# Substitutions in a nanobody designed against a Micrococcales anti-sigma factor antagonist

The surface that the nanobody covers on this anti-sigma factor antagonist from Micrococcales consists of a helix and a neighboring strand. The helix presents charged side chains, while the strand offers hydrophobic side chains and backbone groups available for hydrogen bonding.

Target sequence: MGRLRPRGVERDHPGRALSWPQGPVHRRKADRPVNLTVTSGSAYAVIALEGRLTAPGVPRLRSAISELVDGGSNRVVIDLAGTEFVDSSGLGALIGGLKSARLAGGDLRIARVTEPVRRVLKLTNLDRVLREYDTVEAAFDER

Starting nanobody: EVQLVESGGGVVQPGGSLRLSCVASRIFSSSTSRAWYRQTPGNQRDWLATILKDGYIIYADSVKGRFTVSRDNAKNTVYLQMNSLRPEDTALYYCRDSKRGYWGQGTLVTVSS

Predicted starting complex, target first:
Amino acid sequence: MGRLRPRGVERDHPGRALSWPQGPVHRRKADRPVNLTVTSGSAYAVIALEGRLTAPGVPRLRSAISELVDGGSNRVVIDLAGTEFVDSSGLGALIGGLKSARLAGGDLRIARVTEPVRRVLKLTNLDRVLREYDTVEAAFDER
Amino acid sequence: EVQLVESGGGVVQPGGSLRLSCVASRIFSSSTSRAWYRQTPGNQRDWLATILKDGYIIYADSVKGRFTVSRDNAKNTVYLQMNSLRPEDTALYYCRDSKRGYWGQGTLVTVSS
Repeated sequence: MGRLRPRGVERDHPGRALSWPQGPVHRRKADRPVNLTVTSGSAYAVIALEGRLTAPGVPRLRSAISELVDGGSNRVVIDLAGTEFVDSSGLGALIGGLKSARLAGGDLRIARVTEPVRRVLKLTNLDRVLREYDTVEAAFDER
Repeated sequence: EVQLVESGGGVVQPGGSLRLSCVASRIFSSSTSRAWYRQTPGNQRDWLATILKDGYIIYADSVKGRFTVSRDNAKNTVYLQMNSLRPEDTALYYCRDSKRGYWGQGTLVTVSS
């Protein structure tokens, strides 16, 4: 569920065609696909996200998780330090990744969750399913 | 019948470069995602990089900055440019169509003095 209402500007289009701005169709900055960095290790792999985890970035995240799992890296940490926003599509990608990792005998864990994202996880009750950790290093460090 | 054929492997000295090619036979969409993997004896395959349908490229950290992926849609070919090669890069390199799960037969890269 993306934005339900526009910010600031109404979507009315009065007859000022030549000078009328395109309105909120300039969504490139707000809808930029998330960037990601993958670090593979013997104990676990890390996917670090930067930017907004929303529908345009979901194929990137799904692909990264799938390639790691299919290559035998079934313990995956999603580092969310660079992510201040996640929508329902982004949450779905995380849950799908969790399912994939678990089916392969591993797990998917999240680390360095920002307060806005933590709030979303709590409101959706996904904090019960996605274990979060203060640091990436703690995610699969069994003591 | 779908085939992925890797080529370009060989023997190279440390610090050298090689370019691998992955040619898809017909039937593949020119815009499907394609991935590179490598494998050493006794180990699982390591994912290296993927080029997605939209052209976004995801690199594993171990090769980022040294390896570059590119694509020529007209030739149904994805390339892996490998620079600054190290002995630990010695492996059998595979191309994969992740959507359909097809693997090529692999091309051997040996980095040795």

Residues are numbered sequentially along each chain, not by an antibody scheme. All structures and effects on binding are computational predictions, not measurements.

In the starting design, CDR2 residues Asp54 and Tyr56 meet target Arg60, and Tyr56 also hydrogen-bonds to the backbone of target Leu36. Farther along the helix, framework Tyr37 and CDR3 Ser98 hydrogen-bond to target Glu67, and CDR3 Arg96 pairs with target Asp70. Framework Trp47 and Asp61 reach the strand at target Val38. This design is the first lead, and every substitution below is in the nanobody.

## Mutant 1

Threonine in place of Ser33, methionine in place of Arg34 and proline in place of Lys53 are together predicted to strengthen binding. None of the old residues has a steady target contact. In CDR1, Thr33 now grazes target Ser63 and Glu67, while Met34 and CDR2 Pro53 stay out of contact. Nanobody Leu52 gains packing against target Pro59, perhaps because the adjacent proline restrains its loop. This mutant becomes the current lead.

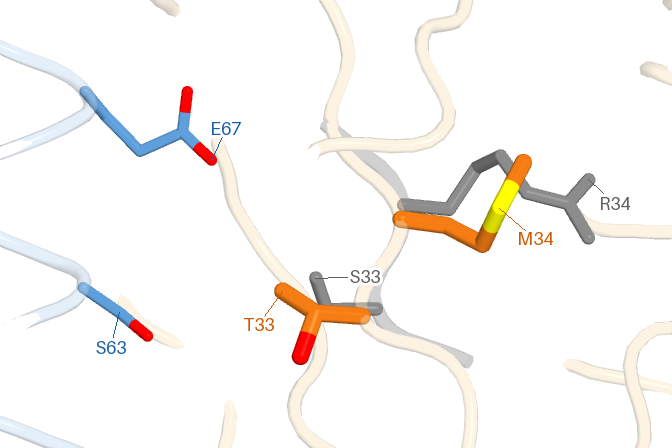
Threonine in place of Ser33 and methionine in place of Arg34, with old side chains gray, new ones orange, and target Ser63 and Glu67 blue. Only one of the repeated predictions is pictured each time, with dashes for its possible hydrogen bonds; the text goes by what most predictions agree on, which may be fewer bonds.

## Mutant 2

With methionine in place of Leu52, arginine in place of Tyr56, methionine in place of Tyr59 and proline in place of Arg96, predicted binding is greatly reduced. In the current lead, Tyr56 hydrogen-bonds to target Asn35 and Leu36, and Arg96 forms salt bridges with target Glu67 and Asp70. The mutant cannot be placed reliably on the target. Plausibly, Arg56 repels target Arg60, while Pro96 leaves the acidic pair without a countercharge.

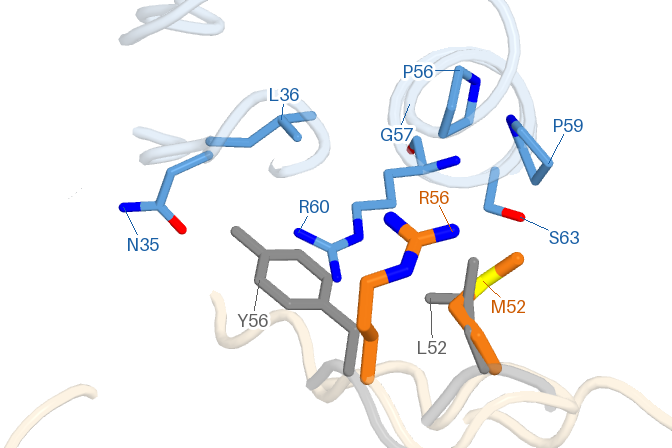
Arginine in place of Tyr56 and methionine in place of Leu52, overlaid on the lead's pose near target Asn35, Leu36, Pro59, Arg60 and Ser63.

## Mutant 3

Proline in place of Ala35, combined with asparagine in place of Tyr56, is strongly disfavored by the calculation. No dependable binding mode emerges. Asparagine can hydrogen-bond but is probably too short to reach the strand while covering target Arg60, as tyrosine does. In CDR1, where Ala35 only brushes target Glu67, proline may distort the backbone.

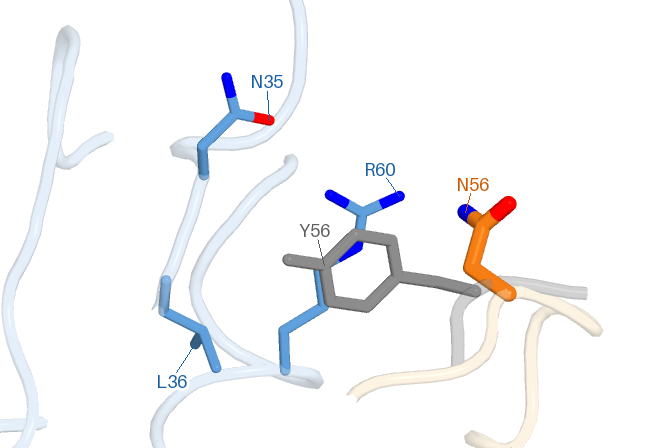
Asparagine in place of Tyr56, with target Asn35, Leu36 and Arg60.

## Mutant 4

Serine in place of Thr33, isoleucine in place of Leu52 and phenylalanine in place of Tyr56 are expected to hurt binding severely. Phe56 still rests against target Arg60 but loses the hydrogen bonds to target Asn35 and Leu36, suggesting that the tyrosine hydroxyl matters. Ile52 also loses contact with target Ser63, and Ser33 with target Glu67, so the cause may be shared. New packing between nanobody Ile58 and target Leu36 does not compensate.

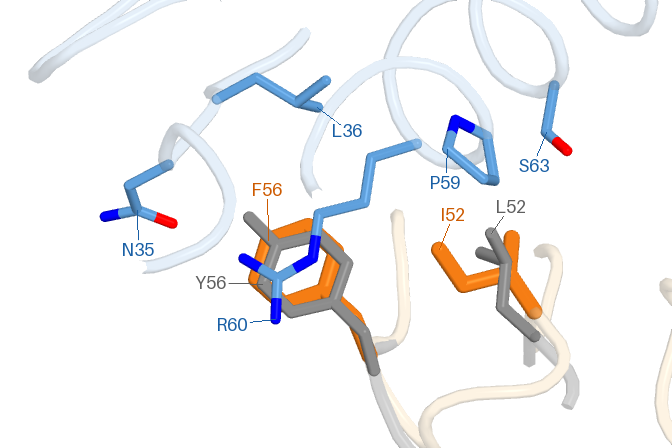
Phenylalanine in place of Tyr56 and isoleucine in place of Leu52, with target Asn35, Leu36, Pro59, Arg60 and Ser63.

## Mutant 5

Glutamate in place of both Ala35 and Leu52, with glycine in place of Tyr56, is predicted to diminish binding sharply. The mutant's placement is uncertain, but the old contacts suggest reasons. Glu35 would bring a like charge toward target Glu67, Glu52 would put a charge where leucine lies against target Pro59, and glycine has no side chain to replace the tyrosine ring.

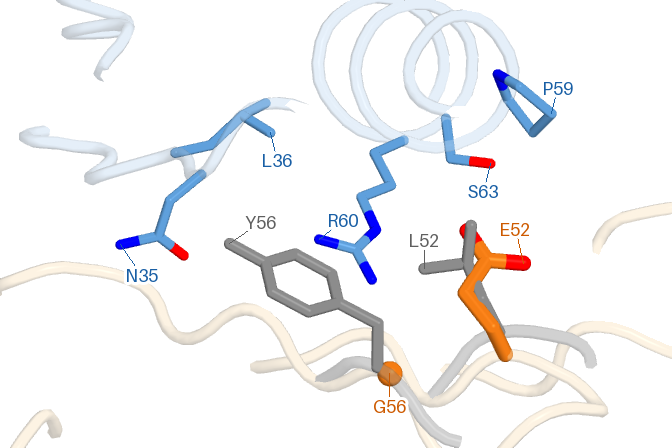
Glutamate in place of Leu52 and glycine in place of Tyr56, overlaid on the lead's pose near target Asn35, Leu36, Pro59, Arg60 and Ser63.

## Mutant 6

For leucine in place of Ala35, arginine in place of Tyr56 and glutamine in place of Tyr59, predicted binding is much weaker. The complex is too uncertain to show new contacts. Tyr59 only skims target Val38 in the current lead, so likelier causes are a positive charge beside target Arg60, the loss of the Tyr56 contacts, or crowding by Leu35.

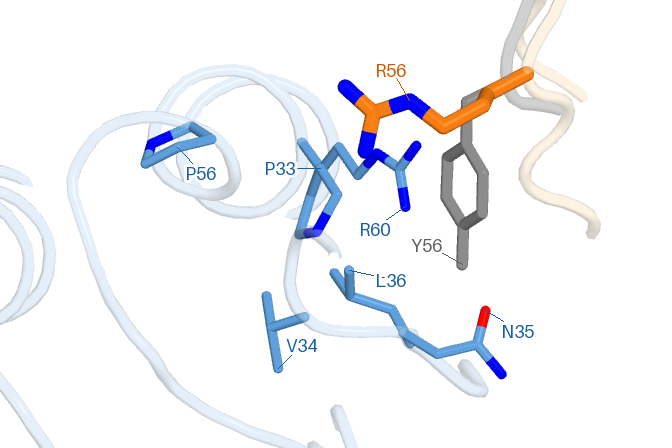
Arginine in place of Tyr56, overlaid on the lead's pose near target Asn35, Leu36 and Arg60.

## Mutant 7

Leucine in place of Tyr56, histidine in place of Tyr59 and asparagine in place of Ser98 are heavily disfavored by the calculation. No trustworthy pose results. Leucine is hydrophobic, but its side chain cannot hydrogen-bond to the target strand. Asparagine, longer than serine, may also fit poorly where Ser98 bonds to target Glu67.

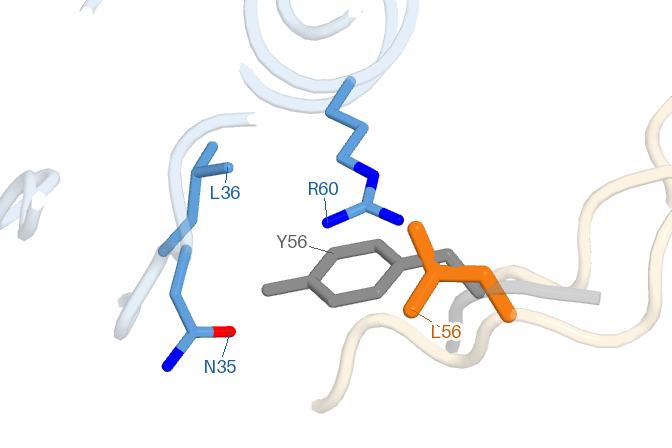
Leucine in place of Tyr56, overlaid on the lead's pose near target Asn35, Leu36 and Arg60.

## Mutant 8

Serine in place of Thr50, leucine in place of Tyr59 and methionine in place of Arg96 are predicted to weaken binding greatly. The nanobody has no well-defined position even though Tyr56 is intact. Methionine keeps much of arginine's length but cannot form salt bridges with target Glu67 and Asp70, which points to a need for charge. Serine also lacks the methyl group that may help CDR2 Thr50 sit against target Glu67.

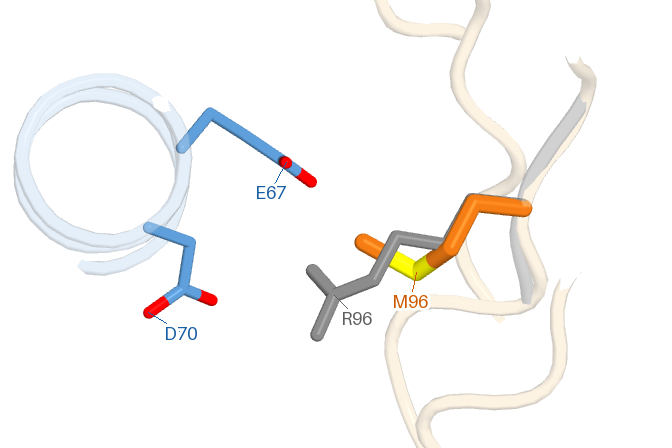
Methionine in place of Arg96, overlaid on the lead's pose near target Glu67 and Asp70.

## Mutant 9

With glutamine in place of both Thr33 and Tyr56, tyrosine in place of Ala35 and aspartate in place of Ile58, predicted binding falls steeply. New contacts cannot be assigned. In the current lead, CDR2 Ile58 lightly contacts target Val38, Arg60 and Ala64, a partly nonpolar setting where burying aspartate could be costly. The bulk of Tyr35 and the missing Tyr56 ring may add to the penalty.

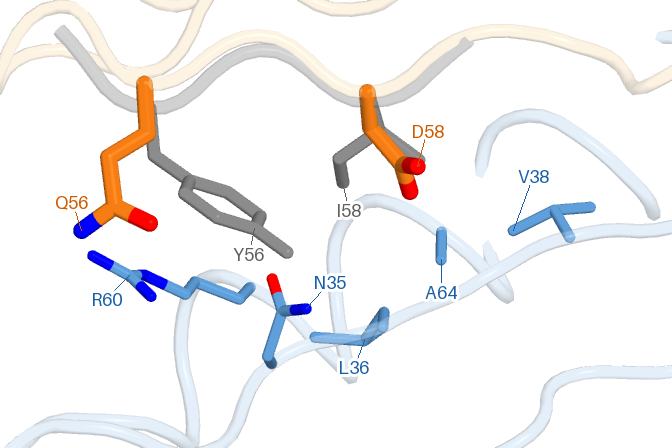
Glutamine in place of Tyr56 and aspartate in place of Ile58, overlaid on the lead's pose near target Asn35, Leu36, Val38, Arg60 and Ala64.

## Mutant 10

Valine in place of Thr33, isoleucine in place of Leu52, threonine in place of Ile58 and serine in place of Arg96 are expected to hurt binding badly. The nanobody moves to another surface, with Val33 against target Thr124, Ile52 against target Ile95, and Thr58 against target Ile95, Leu126 and Val129. Ser96 has no steady partner. Losing the Arg96 salt bridges may help release the original site.

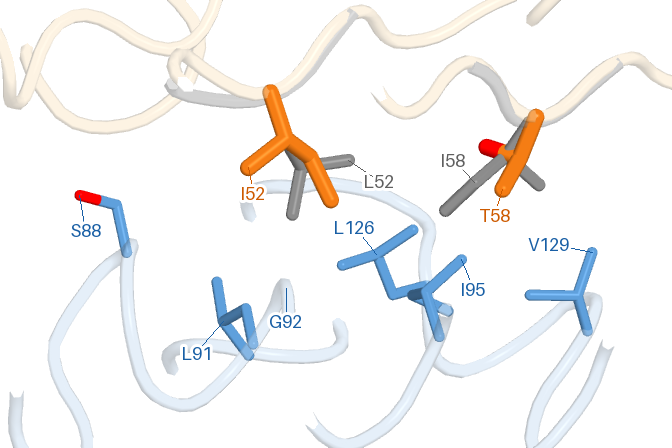
Isoleucine in place of Leu52 and threonine in place of Ile58, with the lead overlaid on the new pose near target Ile95, Leu126 and Val129.

## Mutant 11

Serine in place of both Thr32 in CDR1 and Lys99 in CDR3 is favored by the calculation. Neither position holds a target contact before or after. Nanobody Ile58 gains packing against target Leu36, so the loops may settle differently, although mutant 4 shows that this contact does not ensure a gain. Both serines join the substitutions of mutant 1 in the current lead.

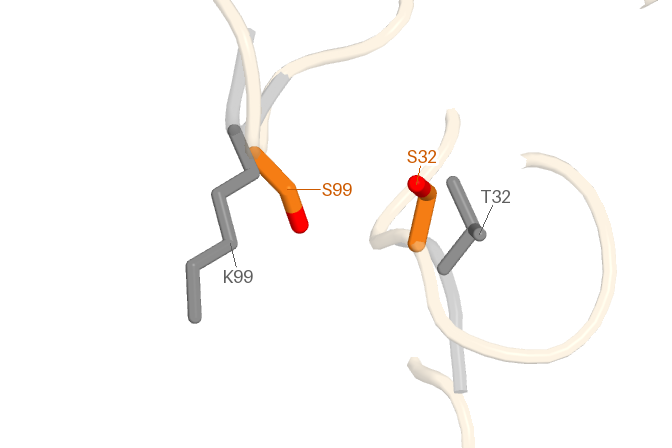
Serine in place of Thr32 and Lys99, with no target residue near enough to draw.

## Mutant 12

Glycine in place of Ser30 in CDR1 and asparagine in place of Arg100 in CDR3 leave predicted binding essentially unchanged. Old and new residues alike lack steady target contacts. Nanobody Asp61 trades its backbone hydrogen bond with target Val38 for a bond to the backbone of target Ser40, and nanobody Tyr37 loses contact with target Gly71. The current lead is kept.

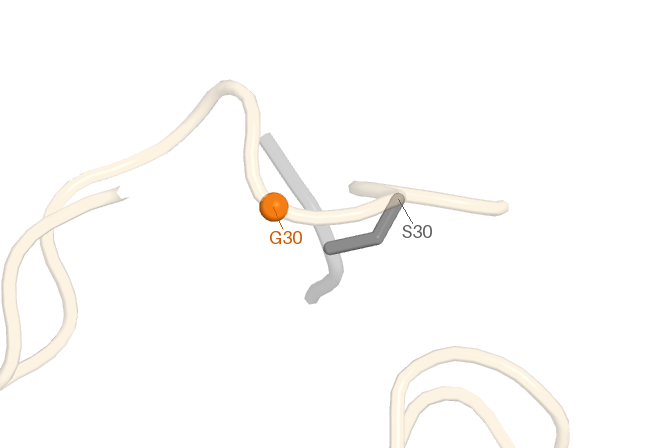
Glycine in place of Ser30, with no target residue near enough to draw.

## Mutant 13

Isoleucine in place of Tyr56 and phenylalanine in place of Ile58 are predicted to diminish binding greatly. In the current lead, both positions press against target Leu36, and Ile58 also meets target Ala64. The mutant yields no convincing complex. Isoleucine cannot supply tyrosine's side-chain hydrogen bonds, and phenylalanine may be too large for the space between strand and helix.

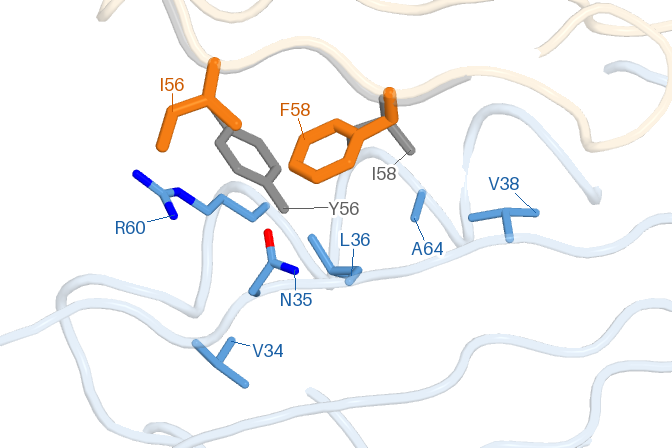
Phenylalanine in place of Ile58 and isoleucine in place of Tyr56, overlaid on the lead's pose near target Asn35, Leu36, Val38, Arg60 and Ala64.

## Mutant 14

Valine in place of Thr50, glutamate in place of Asp54, phenylalanine in place of Tyr59 and proline in place of Ser98 are strongly disfavored by the calculation. Thr50 and Ser98 hydrogen-bond to target Glu67 in the current lead, and their replacements lack hydroxyls. The longer Glu54 might also misalign the salt bridge with target Arg60. With the mutant's orientation unresolved, these reasons remain tentative.

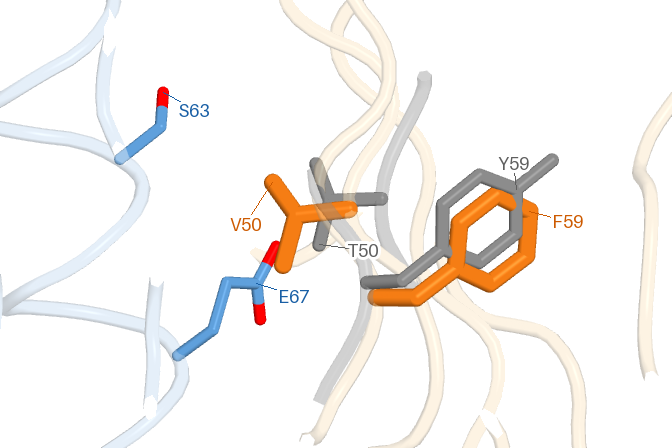
Valine in place of Thr50 and phenylalanine in place of Tyr59, overlaid on the lead's pose near target Ser63 and Glu67.

## Mutant 15

Valine in place of Ser29, threonine in place of Ser31, leucine in place of Ile57 and asparagine in place of Arg100 are predicted to boost binding. These positions span all three CDRs, and none steadily touches the target before or after. Nanobody Asp61 again shifts its hydrogen bond from target Val38 to Ser40, but that shift and Asn100 both occur in mutant 12 without a gain. The contacts therefore do not explain the result. All four substitutions are carried forward.

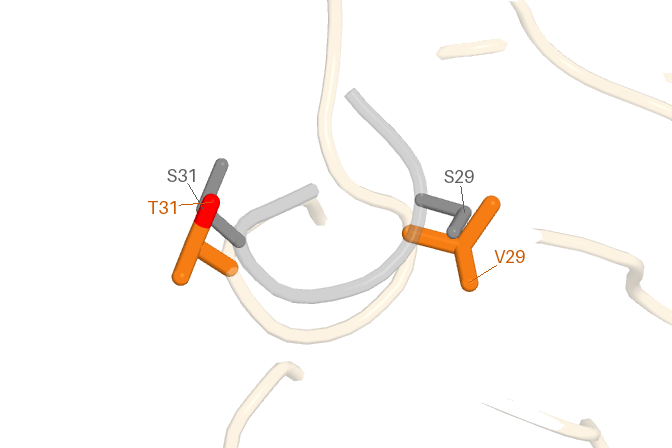
Valine in place of Ser29 and threonine in place of Ser31, with no target residue near enough to draw.

## Final design and target preferences

The best design combines mutants 1, 11 and 15, and its predicted binding is greatly improved over the start.

Final nanobody: EVQLVESGGGVVQPGGSLRLSCVASRIFVSTSTMAWYRQTPGNQRDWLATILPDGYLIYADSVKGRFTVSRDNAKNTVYLQMNSLRPEDTALYYCRDSSNGYWGQGTLVTVSS

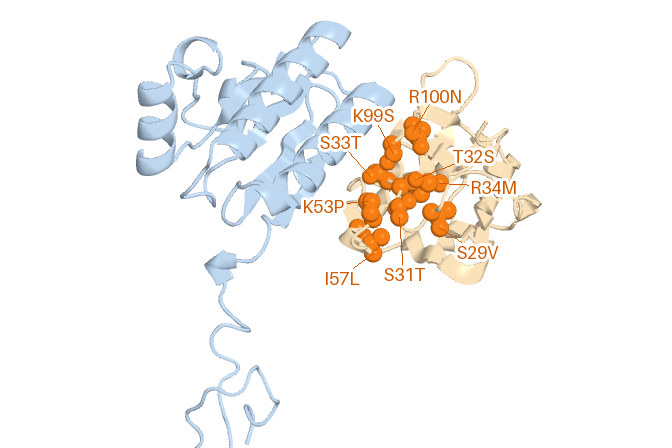
The final complex, with the target pale blue, the nanobody pale orange and side chains that differ from the start as orange spheres.

The predictions favor a binder that matches the charges along the target helix. Nanobody Asp54 pairs with target Arg60, nanobody Arg96 pairs with target Glu67 and Asp70, and the hydroxyl-bearing Tyr37, Thr50 and Ser98 hydrogen-bond to target Glu67. Nanobody Tyr56 bridges helix and strand, lying against target Arg60 while bonding to target Asn35 and Leu36, and nanobody Asp61 holds the strand at target Ser40. Hydrophobic packing comes from Trp47 on target Val38 and Leu68, Leu52 on target Pro59, and Ile58 on target Leu36 and Ala64.

Every mutant that replaces Tyr56 or Arg96 is strongly disfavored, although none changes either residue alone. The predictions also argue against acidic residues at nanobody positions 52 and 58, larger side chains at 35 and 58, and loss of the hydroxyls at 50 and 98. They favor keeping the contacting side chains and varying loop positions that make little or no contact with the target.